# Fitting a minibinder to GmuR

The starting design is a 65-residue minibinder that lays its first strand along a strand of the target and rests its helix on the neighbouring surface. The target is GmuR, a putative HTH-type transcriptional regulator from Leptotrichia.

Target: MDLLVSEGLIIKRRGSGTFVKDMRDDDAIEIAMKKQFMGFKATHGSKKVTSDIIKFKVIPASAEIAEKLKIERNDFVYYIERVRYLNDEPCVIEYTYMPISTIKGLKEDVLKDSIYEYIENTLNLSIQSAHRVIKADLPTDMEKKYLRIKEPIPILEVEQVAFLSNGQIFEYSKSRHRGDKTEIKMIEVR

Starting design: GGYEVHVYIYKENGRKYVHIVIHRDGDDDDDDREALLLAAALAIYLAMDFFDDDDDVDITIEIVN

Predicted starting complex, target first:
Amino acid sequence: MDLLVSEGLIIKRRGSGTFVKDMRDDDAIEIAMKKQFMGFKATHGSKKVTSDIIKFKVIPASAEIAEKLKIERNDFVYYIERVRYLNDEPCVIEYTYMPISTIKGLKEDVLKDSIYEYIENTLNLSIQSAHRVIKADLPTDMEKKYLRIKEPIPILEVEQVAFLSNGQIFEYSKSRHRGDKTEIKMIEVR
Amino acid sequence: GGYEVHVYIYKENGRKYVHIVIHRDGDDDDDDREALLLAAALAIYLAMDFFDDDDDVDITIEIVN
Repeated sequence: MDLLVSEGLIIKRRGSGTFVKDMRDDDAIEIAMKKQFMGFKATHGSKKVTSDIIKFKVIPASAEIAEKLKIERNDFVYYIERVRYLNDEPCVIEYTYMPISTIKGLKEDVLKDSIYEYIENTLNLSIQSAHRVIKADLPTDMEKKYLRIKEPIPILEVEQVAFLSNGQIFEYSKSRHRGDKTEIKMIEVR
Repeated sequence: GGYEVHVYIYKENGRKYVHIVIHRDGDDDDDDREALLLAAALAIYLAMDFFDDDDDVDITIEIVN
């Protein structure tokens, strides 16, 4: 990866915000991605997002969670389940783990709003990066209830580890999105 | 063939970046470029919650075997 970047194999195109590395002969994909990105920004700019809290607990980290957060097994974490609503329709359930030693003082009123704004504006911590893996899945029975799913539809799962600028991991989460609430159009590009 | 989609979101020098790496399970040169484009679009769409509306974001897409 870094050798390919240092050798200049990442192709940078004029215009804001989009680069397509593997694709000199695939300029069509870069153009389609720029159009999709601009369409997403235009669509998401003023949406009403609200949240309901399903669970908010302090628990000891399992071996898996401790490995994901790079903490010791049985260190305490917040465990949070939230349903996010877009224009009053449930669209995503989030399953979130945060180390208490890193994210101090988290309370229920923060969970109804933006946890990230709390981290940055109240705790004065800088969020630096995230690594996500995106998978398709089927909803659980609990997710069918909270997302108001009546027919078999796909779930898009985003598994994430997120980092502060000091290098500490502050979040391990899975966000599970209704797959039928998103319309993505592909434009054929010549 | 299957795909594994990894998304790296980060800030550097006042700019915000999304680097999408799509791992293909198989080495066919098949006609799945549209499937790869859809996977990348979904990755970008799902990354929107990390950015403010006025952010200028650099996007890089890499396809690997």

Binder residues 5, 7, 9 and 11 form backbone hydrogen bonds with target Ile134, Arg132, Ala130 and Gln128. The binder's helix covers target Met33, Phe37 and Phe40. All structures and outcomes here come from computation, with nothing measured in the lab. Each mutant is built on, and compared with, the best design so far, called the baseline.

## The paired strand and its surroundings

What does Val5Glu + Ala43Ser + Ala47Phe do? Binder Val5 rests on target Ile134, while the alanines only graze target Ile134 and Arg132.

Result: Predicted affinity decreases. No reliable pose emerges. A charge beside Ile134 or crowding by the new ring could be responsible.

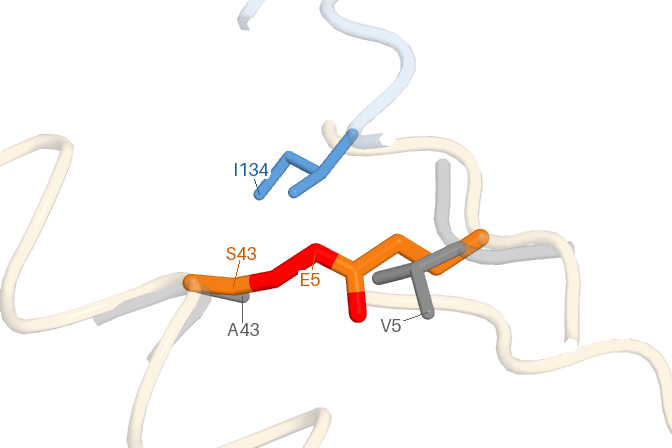
Val5Glu + Ala43Ser near target Ile134, overlaid on the earlier pose, with old side chains gray, new ones orange and target residues blue. Only one of the repeated predictions is pictured each time, with dashes for its possible hydrogen bonds; the text follows the consensus of the predictions, so the two can differ.

How does Tyr8Gly fare? The binder's tyrosine lies against target His131.

Result: Predicted binding is reduced, and the binder's placement becomes uncertain. Glycine removes the ring and probably loosens the strand.

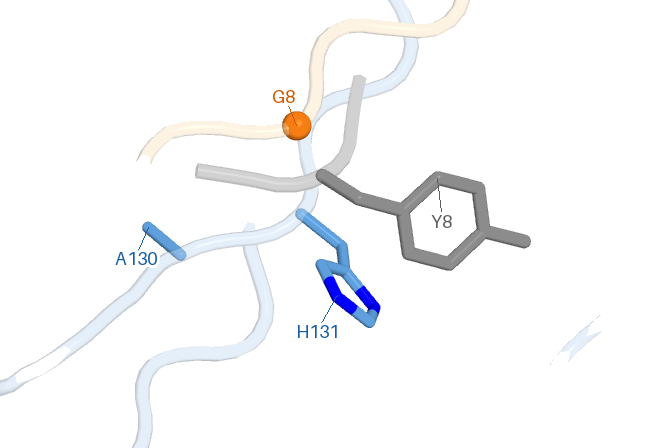
Tyr8Gly with target Ala130 and His131.

What about Ile9Val + Met48Lys? Binder Ile9 touches target Arg132, and binder Met48 lies against target Phe37, Phe40 and Lys41.

Result: Predicted affinity decreases, with no convincing pose. Lysine plausibly suits neither the aromatic patch nor target Lys41, though the smaller valine may contribute.

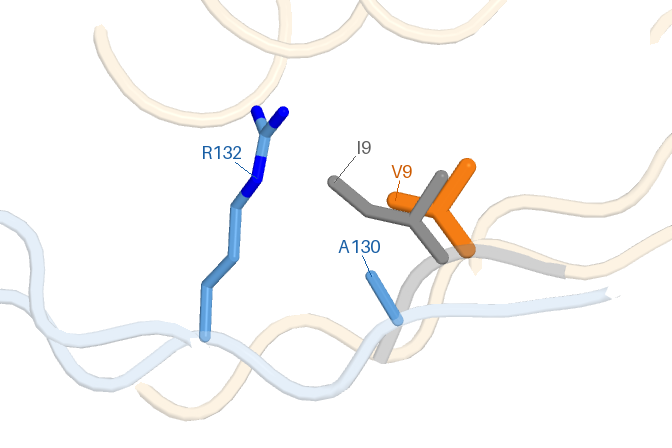
Ile9Val with target Ala130 and Arg132.

What happens with Ile9Leu? The binder's isoleucine pairs with the backbone of target Ala130 and leans on Arg132.

Result: Predicted binding is improved, and this mutant becomes the baseline. Leucine keeps those contacts, while a shift in pose brings binder Met48 against target His44. Branching farther from the backbone may let the side chain settle more comfortably.

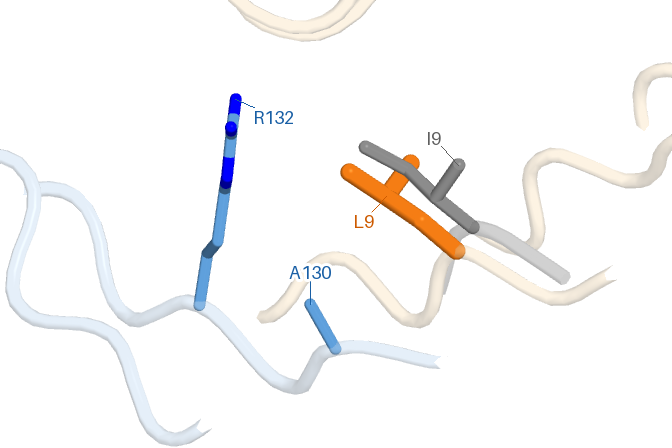
Ile9Leu with target Ala130 and Arg132.

What follows from Glu4Trp + Val57Ile? Binder Glu4 brushes target Val133, and binder Val57 contacts target Phe37.

Result: Predicted affinity decreases. Tryptophan only skims target Val133 and Ile134, the new isoleucine has no stable contact, and binder Val5 slips off target Ile134. The added bulk seems to cost packing.

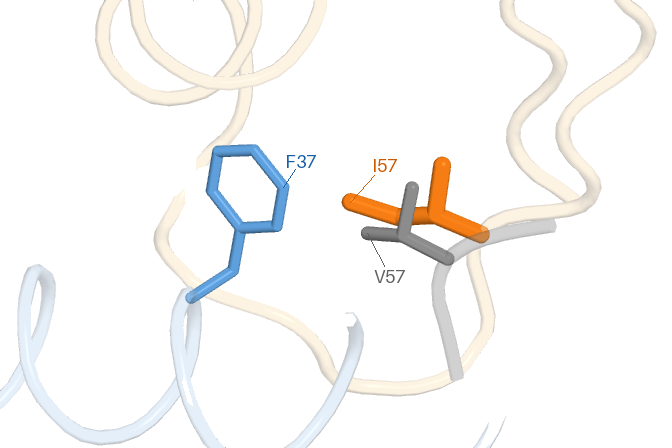
Val57Ile with target Phe37.

How does Gly2Ser + Val7Thr compare? Binder Gly2 has no lasting target contact, while binder Val7 sits against target Ile134.

Result: This mutant has reduced predicted binding. Threonine keeps the backbone bond to target Arg132 but loses Ile134, perhaps because its hydroxyl suits that nonpolar neighbour poorly. The serine stays unengaged, and binder Thr60 meets target Ile10.

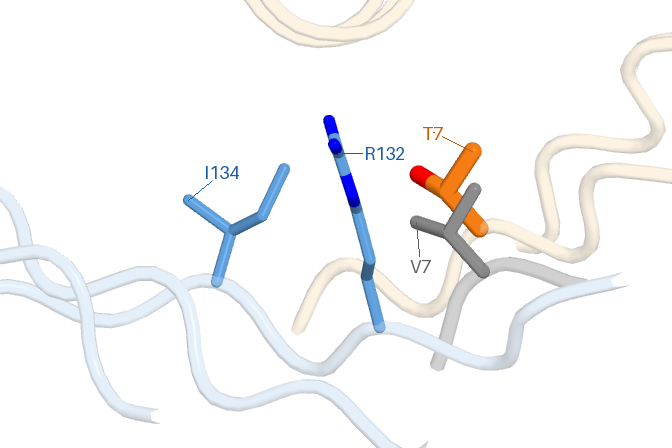
Val7Thr with target Arg132 and Ile134.

## The helix and its adjoining loop

What does Tyr45Lys do? The binder's ring contacts target Phe40 and Thr182.

Result: Predicted affinity decreases. Lysine hydrogen-bonds to the backbone of target Glu183, but binder Leu37 and Leu46 lose some packing. The ring probably helps seat the whole helix.

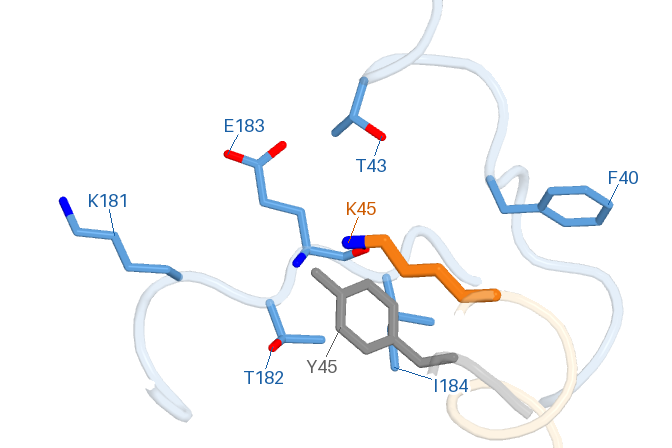
Tyr45Lys with target Phe40, Thr182 and Glu183.

And Tyr3Phe + Asp53Tyr + Val64Ile? Binder Asp53 grazes target Lys41, while the other positions make no consistent contact.

Result: Predicted affinity increases, and all three edits enter the baseline. Binder Tyr53 now rests on target His44, and binder Asp55 on target Phe37 and Lys41. Some contacts disappear, including that of binder Met48 with His44. Better loop packing is a plausible cause, but no edit is tested alone.

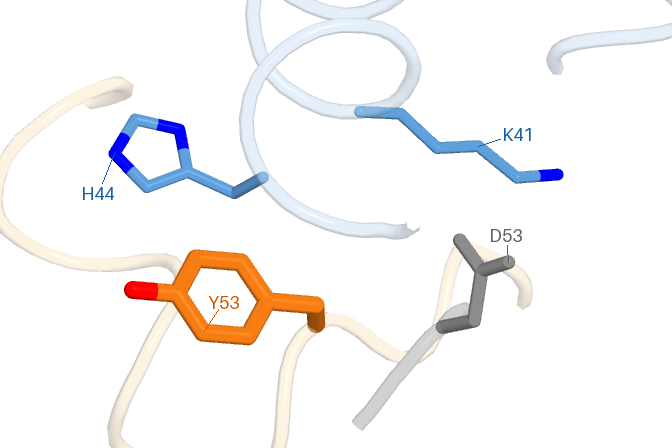
Asp53Tyr with target Lys41 and His44.

What is the effect of Asp49Lys? The binder's aspartate forms a salt bridge with target Arg132.

Result: Predicted binding is greatly reduced, and no dependable pose remains. Reversing the charge likely turns attraction to the arginine into repulsion.

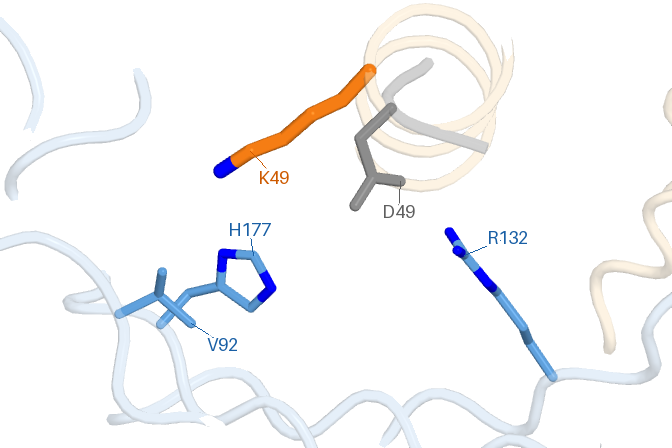
Asp49Lys overlaid on the earlier pose, with target Val92, Arg132 and His177.

How does Tyr45Phe + Phe50Lys fare? Binder Tyr45 touches target Phe40, His44 and Thr182. Binder Phe50 nestles among target Tyr116, Ile127, Ser129 and Ala130.

Result: Predicted affinity decreases sharply, leaving the pose unresolved. Burying a charge where the Phe50 ring sat is the likelier problem, although the lost tyrosine hydroxyl could also matter.

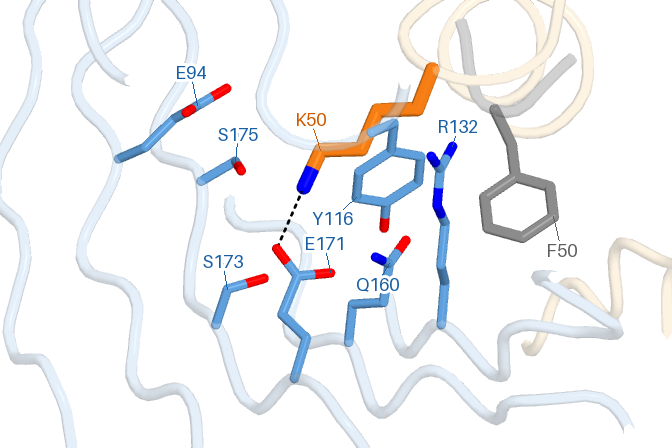
Phe50Lys with target residues including Glu94, Tyr116 and Arg132.

## Across the sheet and helix

What about Leu9Gly + Asp30Glu + Ala41Glu? Binder Leu9 leans on target Arg132, binder Asp30 forms a salt bridge with target Arg24, and binder Ala41 touches target Met33 and Ile184.

Result: There is a large decrease in predicted affinity, and the binder cannot be placed reliably. A floppier strand and a charge between nonpolar neighbours are both possible causes.

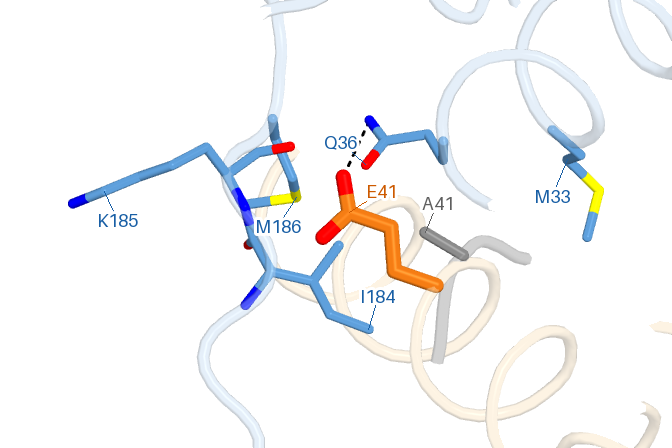
Ala41Glu with target Met33, Gln36 and Ile184.

What happens with Leu9Ile + Ile61Val? The binder's Leu9 contacts target Ala130 and Arg132, and its Ile61 touches target Met33.

Result: Predicted binding is much reduced. Position 9 keeps its partners, but the shorter valine loses Met33. That loss may compound the cost of undoing Ile9Leu.

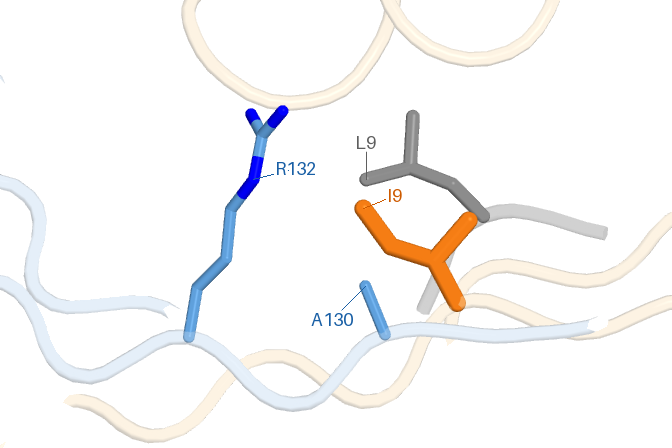
Leu9Ile with target Ala130 and Arg132.

What does Ala43Phe do? The binder's alanine only just reaches target Ile134.

Result: Predicted affinity decreases steeply. The ring lies on Ile134 and binder Glu4 gains target Val133, but binder Val5 and Leu37 lose their packing on target Ile134 and Ile29, respectively. The bulky ring probably wedges the binder out of position.

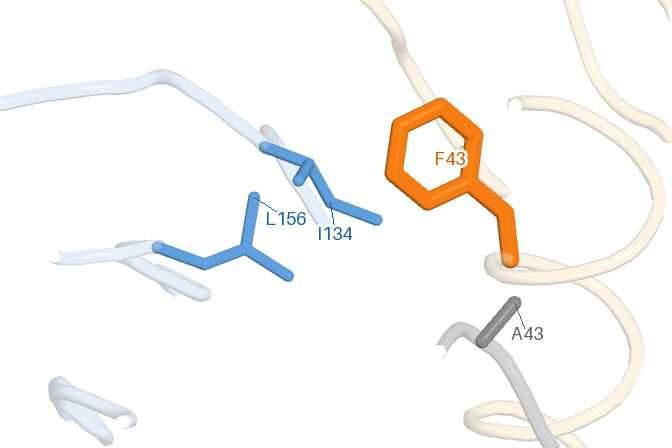
Ala43Phe with target Ile134 and Leu156.

How does Ala47Val + Asp49Asn compare? Both binder residues face target Arg132, the alanine brushing it and the aspartate forming a salt bridge.

Result: Predicted binding is strongly reduced, with no trustworthy pose. As with Asp49Lys, losing the negative charge may be the cause, though valine could also crowd the site.

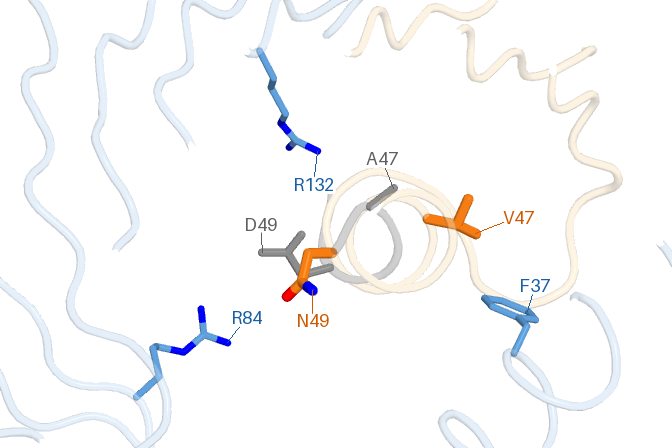
Ala47Val + Asp49Asn with target Phe37, Arg84 and Arg132.

## Around the rim

What follows from Asp58Thr? The binder's aspartate lies against target Lys12.

Result: Predicted affinity decreases. Threonine merely grazes target Glu30. In the shifted pose, binder Tyr53 and Ile59 gain contacts while its Leu37 and Asp55 lose some. An acid may be the better neighbour for target Lys12.

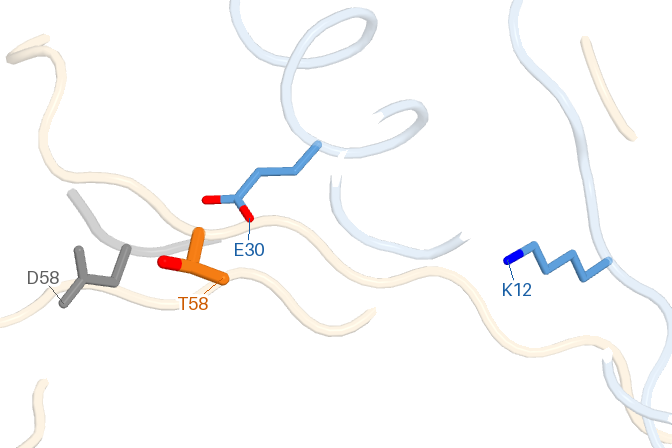
Asp58Thr with target Lys12 and Glu30.

And His6Trp + Glu34His? Binder His6 hydrogen-bonds to target His131 and touches Val133, while binder Glu34 sits near the like-charged target Glu188.

Result: Predicted binding is greatly reduced, and the pose is uncertain. Disrupting the His6 site may outweigh any relief from charge repulsion.

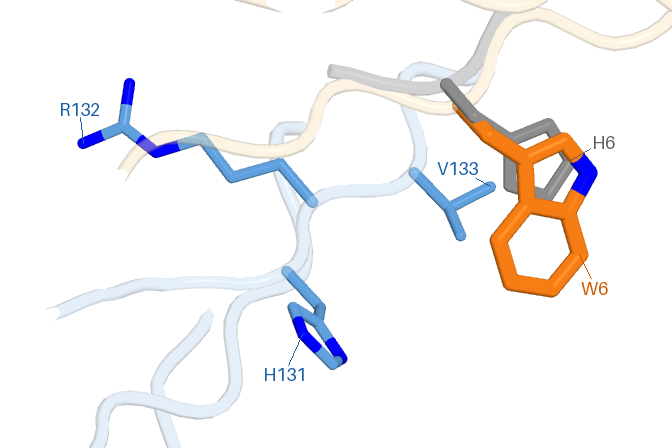
His6Trp with target His131, Arg132 and Val133.

What is the effect of Ala41Leu + Ile61Lys? Both original binder residues touch target Met33.

Result: Predicted affinity decreases markedly. Leucine keeps Met33 and lysine forms a salt bridge with target Asp26, but binder Asp55 loses its packing and its salt bridge to target Lys41. Either edit could be displacing the binder.

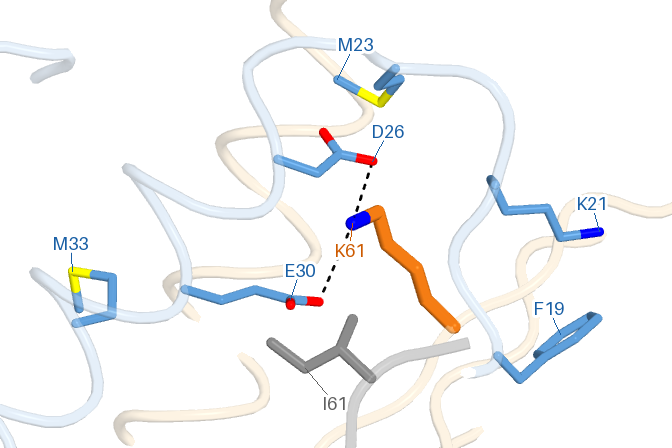
Ile61Lys with target Asp26, Glu30 and Met33.

How does Leu38Lys + Tyr53Asp fare? Binder Leu38 rests on target Ile184, and binder Tyr53 on target His44.

Result: Predicted affinity increases greatly, making this mutant the baseline. Lysine hydrogen-bonds to the backbone of target Gly179, while the restored aspartate has no stable partner. The pose shifts, bringing binder Phe3 onto target Lys135 and Ala136 and binder Glu4 onto Lys135, as binder Val5 and His6 lose some packing. Binder Glu34 also moves clear of target Glu188. This reseating may explain the gain, but neither edit can be credited alone.

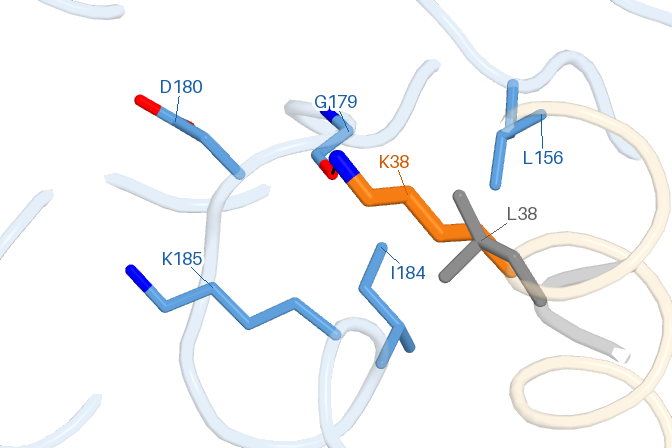
Leu38Lys with target Gly179 and Ile184, the earlier binder overlaid on the new pose.

## The whole interface

The best design carries Tyr3Phe + Ile9Leu + Leu38Lys + Val64Ile. Its interface is modelled with confidence, and predicted binding is much improved over the start.

Final design: GGFEVHVYLYKENGRKYVHIVIHRDGDDDDDDREALLKAAALAIYLAMDFFDDDDDVDITIEIIN

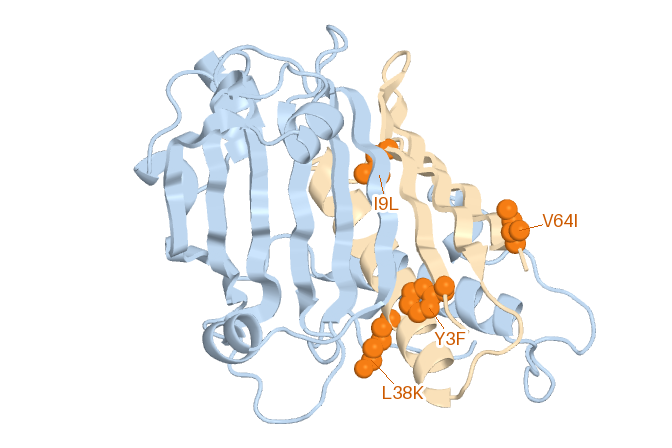
The final complex, with the target pale blue, the binder pale orange and side chains that differ from the start as orange spheres.

The predictions favor a binder strand paired with target residues 128 to 134. Along that binder strand, they prefer tyrosine to glycine at 8 and leucine to isoleucine at 9. Combined edits also suggest keeping His6 and Val7.

On the binder's helix, they favor a small residue at 43, an aromatic ring at 45 and aspartate at 49, although the salt bridge to target Arg132 is not among the final contacts. Less directly, they support a small Ala41 and nonpolar Met48, Phe50 and Ile61, which cover the target around Met33, Phe37, Phe40 and Tyr116. At the rim, binder Lys38 reaching the target backbone belongs to the best combination.

The changes to avoid are glycine in the paired strand, charges on the nonpolar patches and bulk in place of the helix's alanines. In these models, a new contact often fails to make up for the packing it disturbs elsewhere.